# Side-chain substitutions in a minibinder against a DJ-1/PfpI domain-containing protein

The target is a DJ-1/PfpI domain-containing protein from Neognathae, possibly a single domain of it.

Target sequence: MTFISALHLIDCSFQGGFGVAKNLCSWAVDGKNCTVNEYVNSTLRAFHSAKKPIGLCCISPVLAAKVFPGCEVTVGQDKNIDGRFPDAETASAIAELGCKHICKDVSESHVDKANKIVTTCAFMCKAPLHEIFDGIGTMVEEVLKLA

Starting minibinder: GPPPSYSPLIVPLPDVLLIGFAPAEAEEEEEEEEGEKEVGKYTYSLELEQSKDPNSYLMTLEVKENQ

Folding the sequences together gives this model.
Amino acid sequence: MTFISALHLIDCSFQGGFGVAKNLCSWAVDGKNCTVNEYVNSTLRAFHSAKKPIGLCCISPVLAAKVFPGCEVTVGQDKNIDGRFPDAETASAIAELGCKHICKDVSESHVDKANKIVTTCAFMCKAPLHEIFDGIGTMVEEVLKLA
Amino acid sequence: GPPPSYSPLIVPLPDVLLIGFAPAEAEEEEEEEEGEKEVGKYTYSLELEQSKDPNSYLMTLEVKENQ
Repeated sequence: MTFISALHLIDCSFQGGFGVAKNLCSWAVDGKNCTVNEYVNSTLRAFHSAKKPIGLCCISPVLAAKVFPGCEVTVGQDKNIDGRFPDAETASAIAELGCKHICKDVSESHVDKANKIVTTCAFMCKAPLHEIFDGIGTMVEEVLKLA
Repeated sequence: GPPPSYSPLIVPLPDVLLIGFAPAEAEEEEEEEEGEKEVGKYTYSLELEQSKDPNSYLMTLEVKENQ
């Protein structure tokens, strides 16, 4: 059986922007106090309760942090090392939600085996596209290993 | 078993959920593509390309279950 999916990684403005990030949650405005979109929240909970793996990249790991307290996620580094992680404060906000932020480089992903949640920072890092692509690839591979 | 009840080629994967965002200031006009790779009982291919909208990327993921 073949499944084809296209995720539109579009209009994801985190800095001051209100496009796709506002459609999934209010993190851009409210940070850690944000409200997650009802459909997104129920979909995340349905997959998690069914023990199906969830993969999240870029800023979207904050969705898991809001919906699943105590989970492990990465949005890259927790400091803006060499200007490469301009939104590094997101890691601190995730920790304040009671989640475990795991520092990872752009070409890596993190697996929370207990929750079957796999994350990678992707475009949270200013890096060549091939490094971002490699990180996303590891996330897909780890998700499929858990499926 | 019963026949699959699906038909759309562009539907979220039934057994996994992937969520991602692209930054507003993505600057590259390039694409990356991975040929088919095997992971357990699955084979996947991944492509990431910047769309004509400068604030977006299209990630295309194909997944099939090996026999």

All structures and binding effects here are computed, and would need confirming by experiment.

## Leu17Val, Ile19Phe, Ser56Ala

The first mutant binder has valine in place of Leu17, phenylalanine in place of Ile19 and alanine in place of Ser56. Leu17 and Ile19 pair through their backbones with target Pro53, Gly55 and Cys57, and both touch target Leu44; Ser56 grazes target Asp11.

The combination is predicted to be neutral, so the starting design remains the parent, the best design so far and the basis of the next mutant. The binder shifts and loses that pairing, while Phe19 meets target Ile10. The contacts do not explain this tolerance.

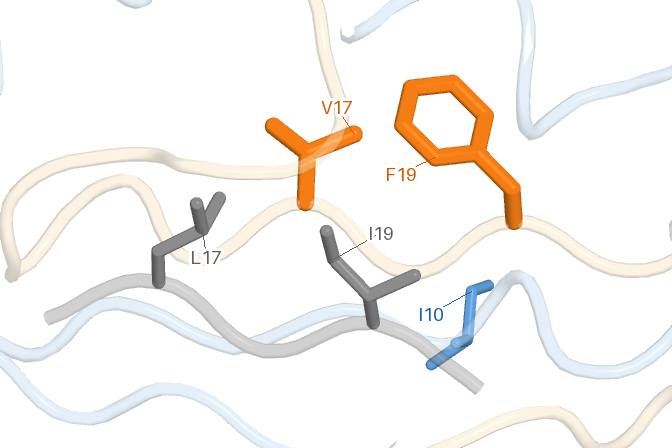
Ile19Phe and Leu17Val appear near target Ile10, with the old binder overlaid on the new pose (old side chains gray, new orange, target blue). Here and below, any dashes link polar atoms that lie close in one sampled model; the text counts only contacts that most of the models share.

## Gly20Ser, Glu30Lys, Leu46Glu

Serine replaces Gly20 and lysine replaces Glu30, both marginal contacts, with glutamate in place of Leu46, which rests on target Phe133 and Ile136. The modelled interface deteriorates sharply, and no reliable binding mode emerges. Burying a carboxylate against hydrophobic residues is a likely cause.

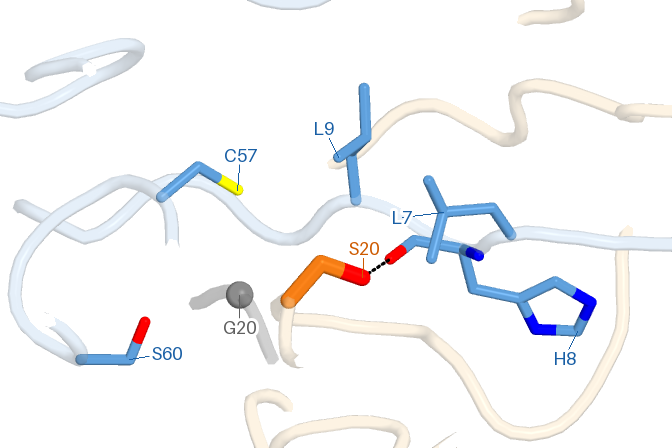
Gly20Ser is shown with target Cys57 and Ser60.

## Pro12Arg, Ala24Asn, Gly35Val

This mutant has arginine in place of Pro12, asparagine in place of Ala24 and valine in place of Gly35. Of the old residues, only Ala24 reaches the target, brushing its Ser13.

The mutant outperforms in silico and becomes the parent. In an adjusted pose, Arg12 hydrogen-bonds to target Tyr39 and lies against target Thr43 and Phe47. Val35 covers target Phe133, and Asn24 makes no lasting contact. Arginine offers a polar tip on a long aliphatic stem, while valine suits a strand and adds nonpolar surface; either could account for the gain.

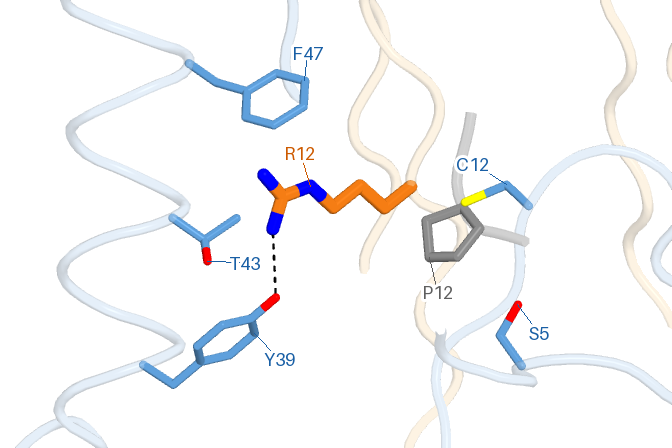
Pro12Arg is shown with target Tyr39, Thr43 and Phe47.

## Asp15Phe, Leu17Val, Leu48Ile

Phenylalanine stands in place of Asp15, the salt-bridge partner of target Lys52. Valine replaces Leu17, which touches target Leu44 and Phe47, and isoleucine replaces Leu48, which touches target Phe123, Leu129, Ile132 and Phe133.

Predicted binding hardly changes. The pose moves, and Phe15 finds target Pro53, Val143 and Leu144, while Val17 and Ile48 pack less extensively than their predecessors. Gains and losses may cancel.

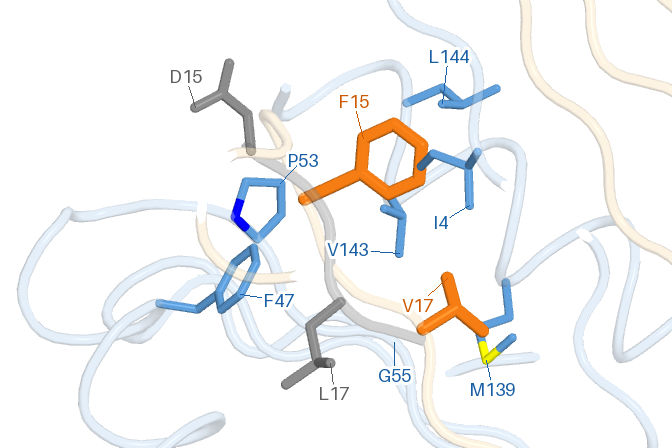
Leu17Val and Asp15Phe appear with target Pro53, Gly55 and Val143.

## Leu18Ser, Glu31His, Leu58Phe

Serine takes the place of Leu18, which contacts target Gly55, Met139 and Val143, while histidine and phenylalanine replace the peripheral Glu31 and Leu58. The mutant matches the parent in silico. The binder repositions, with Ser18 merely skimming target Leu9 and Ile10, suggesting that leucine is dispensable here.

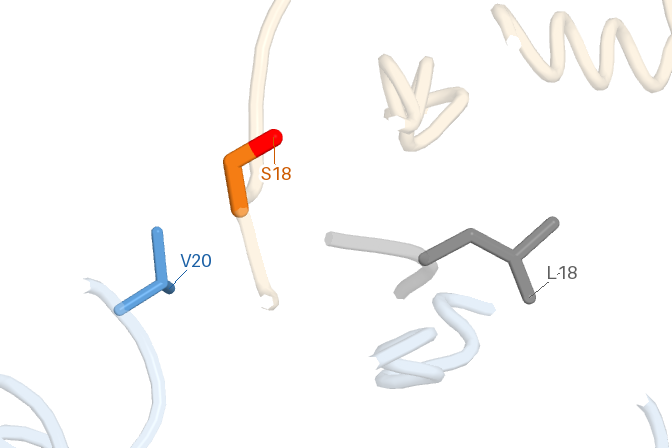
Leu18Ser appears with target Val20, the old binder overlaid on the new pose.

## Glu33Val, Lys37Phe, Leu46Lys

Valine replaces Glu33, which lies along target Leu129, His130 and Phe133. Phenylalanine replaces Lys37, the salt-bridge partner of target Glu141, and lysine replaces Leu46, beside target Phe133 and Ile136.

These substitutions are predicted to destabilize the complex severely, and the binder cannot be placed with confidence. Both charges at position 46 have now accompanied this result, suggesting a need for a nonpolar residue, though neither was tested alone.

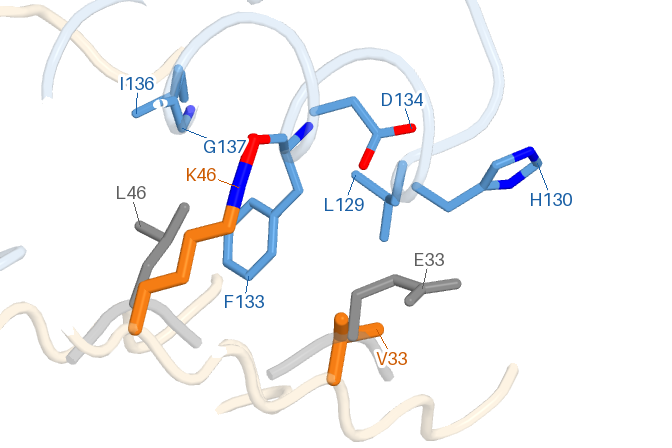
Leu46Lys and Glu33Val appear with target Leu129, Phe133 and Ile136.

## Ser7Asn, Val39Gln, Glu62Thr

Here the binder has asparagine in place of the unengaged Ser7, glutamine in place of Val39, which touches target Glu141 and Leu144, and threonine in place of Glu62, which touches target His8. It underperforms in silico. Gln39 keeps its neighbours and adds target Lys145, but the binder slips and Phe21 leaves target Cys58, so the cost may arise elsewhere.

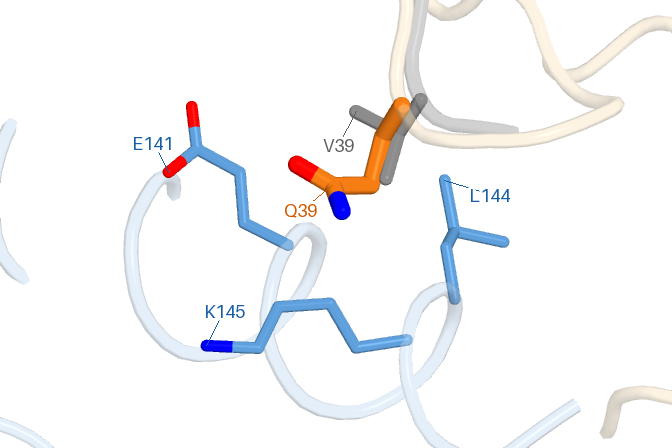
Val39Gln is shown with target Glu141, Leu144 and Lys145.

## Leu48Ile, Gln50Asp, Val63Ala

Isoleucine replaces Leu48 and aspartate replaces Gln50, both neighbours of target Leu129, with alanine in place of Val63, which grazes target Leu144. The predicted effect is strongly deleterious. Ile48 misses target Phe123 and Ile132, Asp50 and Ala63 disengage, and Met59 leaves target Ile136. Since Ile48 was tolerated earlier, its companions or the combination may be responsible.

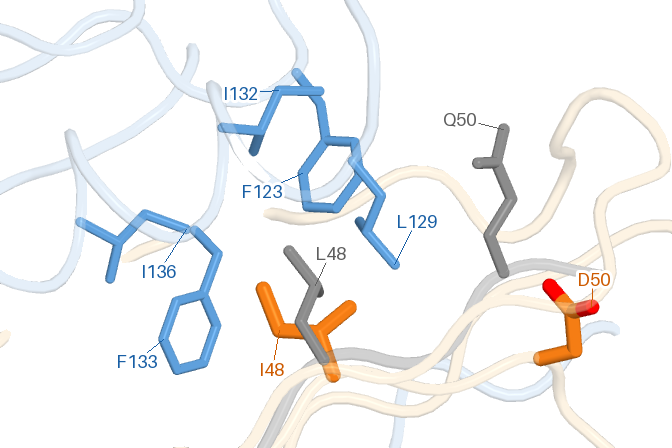
Leu48Ile and Gln50Asp appear with target Phe123, Leu129 and Phe133.

## Glu33Gly, Met59Arg, Val63Glu

Glycine replaces Glu33, beside target Phe133; arginine replaces Met59, which sits against target Phe123 and Ile136; and glutamate replaces the marginal Val63. The mutant underperforms badly in silico, with no dependable pose. A charge in methionine's hydrophobic site and a strand loosened by glycine are both plausible causes.

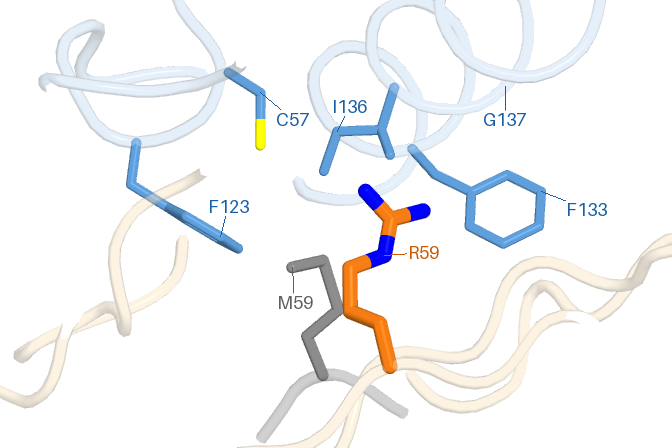
Met59Arg is overlaid on the parent's pose, near target Phe123 and Ile136.

## Ser7Met, Glu33Trp, Lys37Ala

This mutant carries methionine in place of the unengaged Ser7, tryptophan in place of Glu33, beside target His130 and Phe133, and alanine in place of Lys37, which pairs with target Glu141. A large destabilization is predicted. Met7 reaches target Phe18 and Trp33 keeps glutamate's neighbours, but the salt bridge disappears and Leu48 leaves target Phe123 and Ile132. Those losses probably outweigh the added packing.

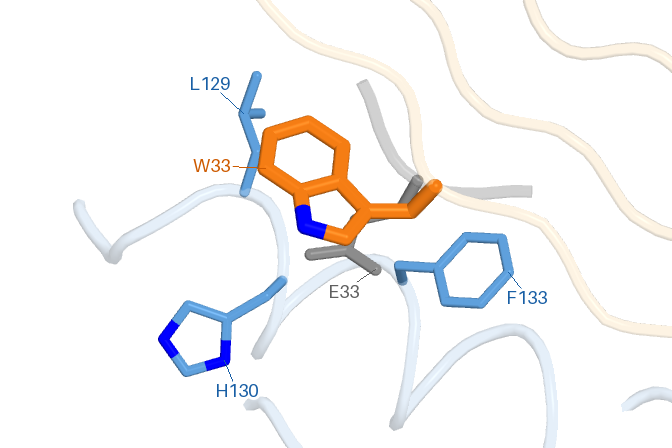
Glu33Trp is shown with target Leu129, His130 and Phe133.

## Phe21Arg, Glu49Gly, Glu65Lys

Arginine takes the place of Phe21, which nestles among target Leu24, Cys58, Ile59 and Ser60, while glycine and lysine replace the unengaged Glu49 and Glu65. The modelled interface deteriorates. Arg21 retains only target Cys58, although Lys65 gains backbone bonding to target Thr2. The largely nonpolar site around position 21 seems to prefer a ring to a charge.

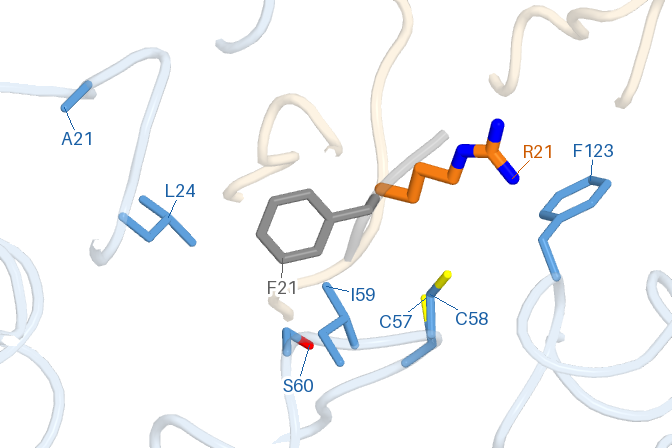
Phe21Arg is shown with target Leu24, Cys58 and Ile59.

## Pro8Val, Glu33Asp, Glu62Arg

Valine replaces Pro8, beside target Gly19 and Leu24; aspartate replaces Glu33, along target Leu129, His130 and Phe133; and arginine replaces Glu62, beside target His8. Together they are predicted to be highly deleterious. Val8 touches target Val20 and Leu24, but Asp33 keeps only target Phe133 and Arg62 scarcely engages. Aspartate may be too short to span this helical surface.

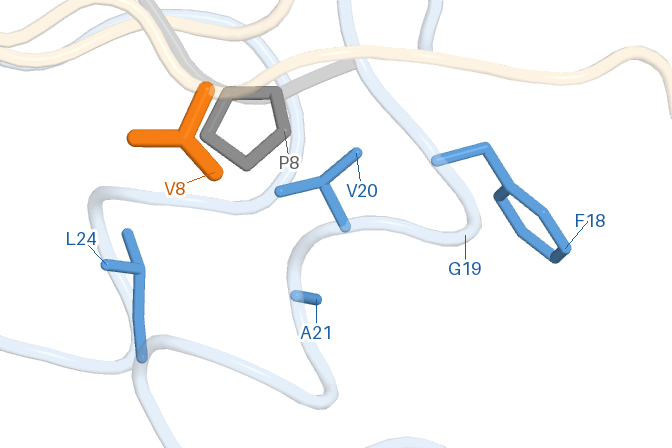
Pro8Val is shown with target Gly19, Val20 and Leu24.

## Leu17Ala, Tyr42Ala, Asn55Ile

Alanine stands in place of both Leu17, which contacts target Leu44 and Phe47, and Tyr42, which contacts target Leu144 and Ala147. Isoleucine replaces Asn55, which skims target Lys126. The modelled interface deteriorates greatly, leaving no credible arrangement. Trimming large side chains at separate sites probably removes too much packing.

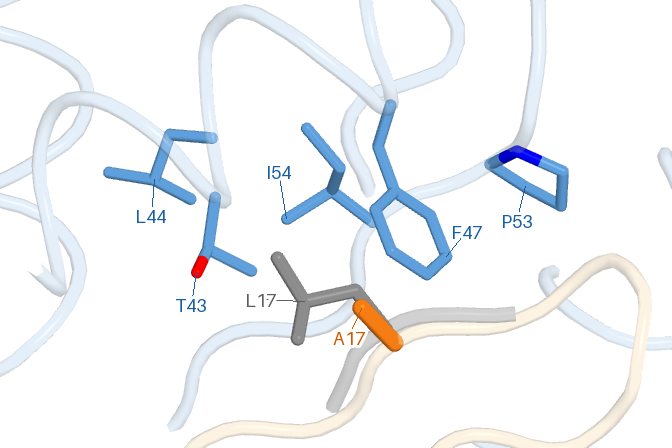
Leu17Ala is shown with target Leu44, Phe47 and Ile54.

## Tyr6Leu, Glu31Phe, Glu62Tyr

Leucine replaces Tyr6, a neighbour of target Cys58; phenylalanine replaces the peripheral Glu31; and tyrosine replaces Glu62, beside target His8. The set is predicted to destabilize the complex. Leu6 moves to target Phe123, neither new ring finds a steady partner, and Glu33 approaches target Asp134, where like charges may repel.

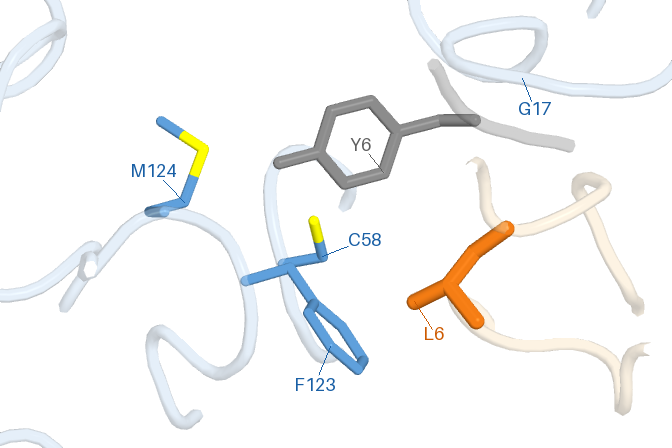
Tyr6Leu is shown with target Cys58 and Phe123.

## Leu18Phe, Glu33Ile, Glu62Lys

The binder receives phenylalanine in place of Leu18, which touches target Gly55, Met139 and Val143. Isoleucine replaces Glu33, beside target Phe133, and lysine replaces Glu62, beside target His8.

The computed effect is neutral. Phe18 extends to target Val140 and Leu144, Ile33 preserves glutamate's contacts, and Lys62 loses target His8. Position 33 apparently need not be charged.

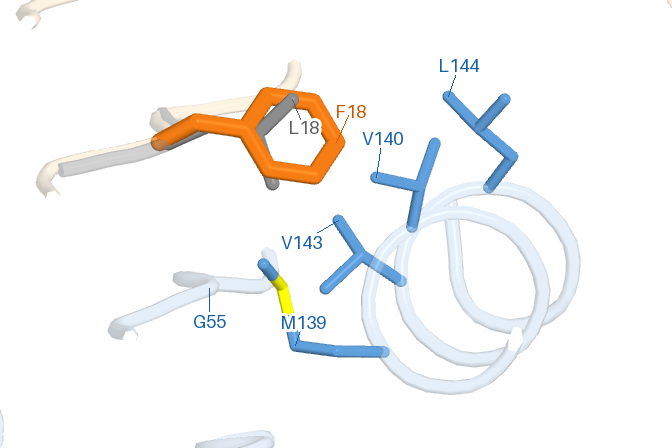
Leu18Phe is shown with target Met139, Val140 and Leu144.

## Leu13Asn, Leu17Met, Leu61Tyr

Asparagine replaces Leu13, which brushes target Phe47; methionine replaces the backbone-paired Leu17; and tyrosine replaces Leu61, which rests on target Val140. In silico, the mutant underperforms by a wide margin. Met17 disengages and Tyr61 relocates to target Leu7 and Leu9, suggesting that shape matters as well as hydrophobicity.

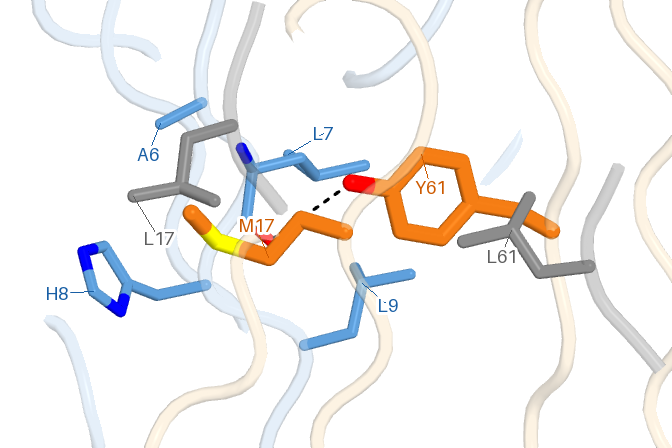
Leu17Met and Leu61Tyr appear with target Leu7 and Leu9, the old binder overlaid on the new pose.

## Ile10Phe, Val11Ala, Val39Gly

Phenylalanine takes the place of Ile10, which contacts target Phe14 and Leu24. Alanine replaces the lightly engaged Val11, and glycine replaces Val39, beside target Glu141 and Leu144. The change is predicted to be deleterious. Phe10 trades its packing for backbone bonding to target Ser5, and Ala11 and Gly39 make no steady contact. Lost packing and a more flexible strand could both contribute.

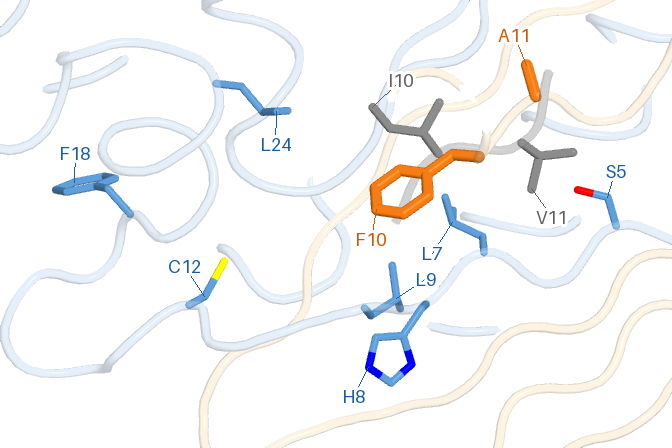
Ile10Phe and Val11Ala appear with target Ser5, Leu9 and Leu24.

## Tyr6His, Ile10Val, Leu58Gln

Histidine replaces Tyr6, beside target Cys58; valine replaces Ile10, beside target Phe14 and Leu24; and glutamine replaces Leu58, which grazes target Leu7. Modelled binding stays level with the parent's. His6 just reaches target Asn23 and the other two disengage, implying that the old contacts contribute little.

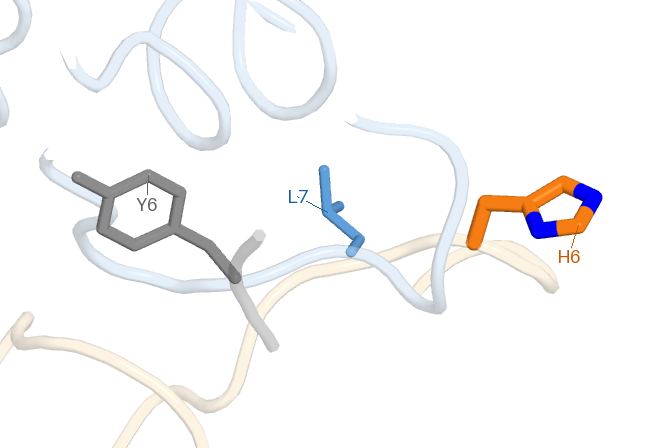
Tyr6His appears with target Leu7, the old binder overlaid on the new pose.

## Leu18Phe, Glu49Lys, Leu58Glu

This mutant has phenylalanine in place of Leu18, beside target Gly55, Met139 and Val143, lysine in place of the unengaged Glu49, and glutamate in place of the marginal Leu58.

The modelled interface improves, and all three substitutions are kept. Phe18 again adds target Val140 and Leu144, Arg12 hydrogen-bonds to target Thr43, and Lys49 and Glu58 have no steady target partners. The ring plausibly covers the hydrophobic helix face more fully, but it also appeared in a neutral mutant, so the accompanying substitutions evidently matter.

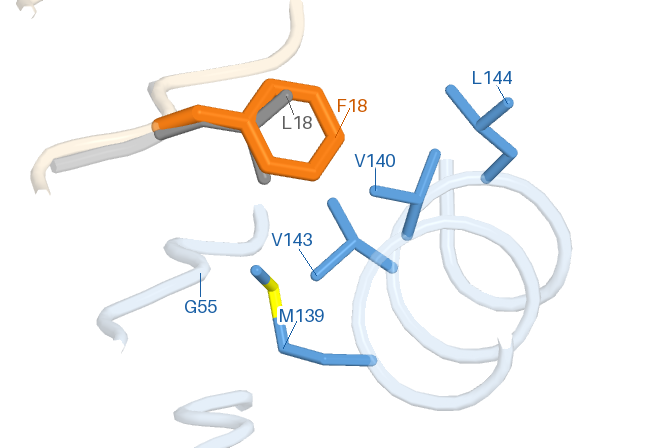
Leu18Phe is shown with target Gly55, Val140, Val143 and Leu144.

## What the predictions favor

The best design overall carries Arg12, Phe18, Asn24, Val35, Lys49 and Glu58, and far outperforms the starting binder in silico.

Final sequence: GPPPSYSPLIVRLPDVLFIGFAPNEAEEEEEEEEVEKEVGKYTYSLELKQSKDPNSYEMTLEVKENQ

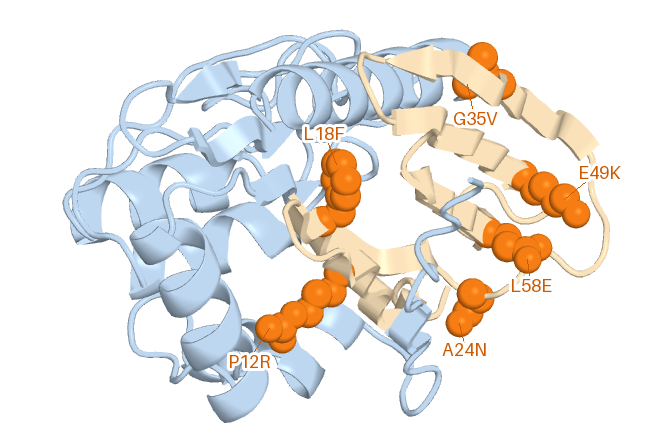
The final complex has the target in pale blue, the binder in pale orange and the substituted side chains as orange spheres.

The predictions favor a binder whose Leu17 and Ile19 pair with the target backbone from Pro53 to Cys57, with Phe21 against target Cys58 and Ile59. Valine can be tolerated at binder position 17, whereas mutants containing alanine or methionine there fare poorly.

They also favor a broad nonpolar face. Binder Val35, Leu46, Leu48 and Met59 cover the target patch around Phe123, Phe133 and Ile136, while binder Phe18, Val39, Tyr42, Tyr44 and Leu61 cover the target helix around Val140 and Leu144. Long polar side chains complete the interface: binder Arg12 at target Tyr39 and Thr43, binder Lys37 at target Glu141, and binder Glu33 along target His130.

Because every substitution came with others, individual effects remain inferences. The predictions nevertheless argue against charges at binder positions 21, 46 and 59, against shortening residues 33, 37, 39 and 42, and against assuming that a larger side chain will fit better.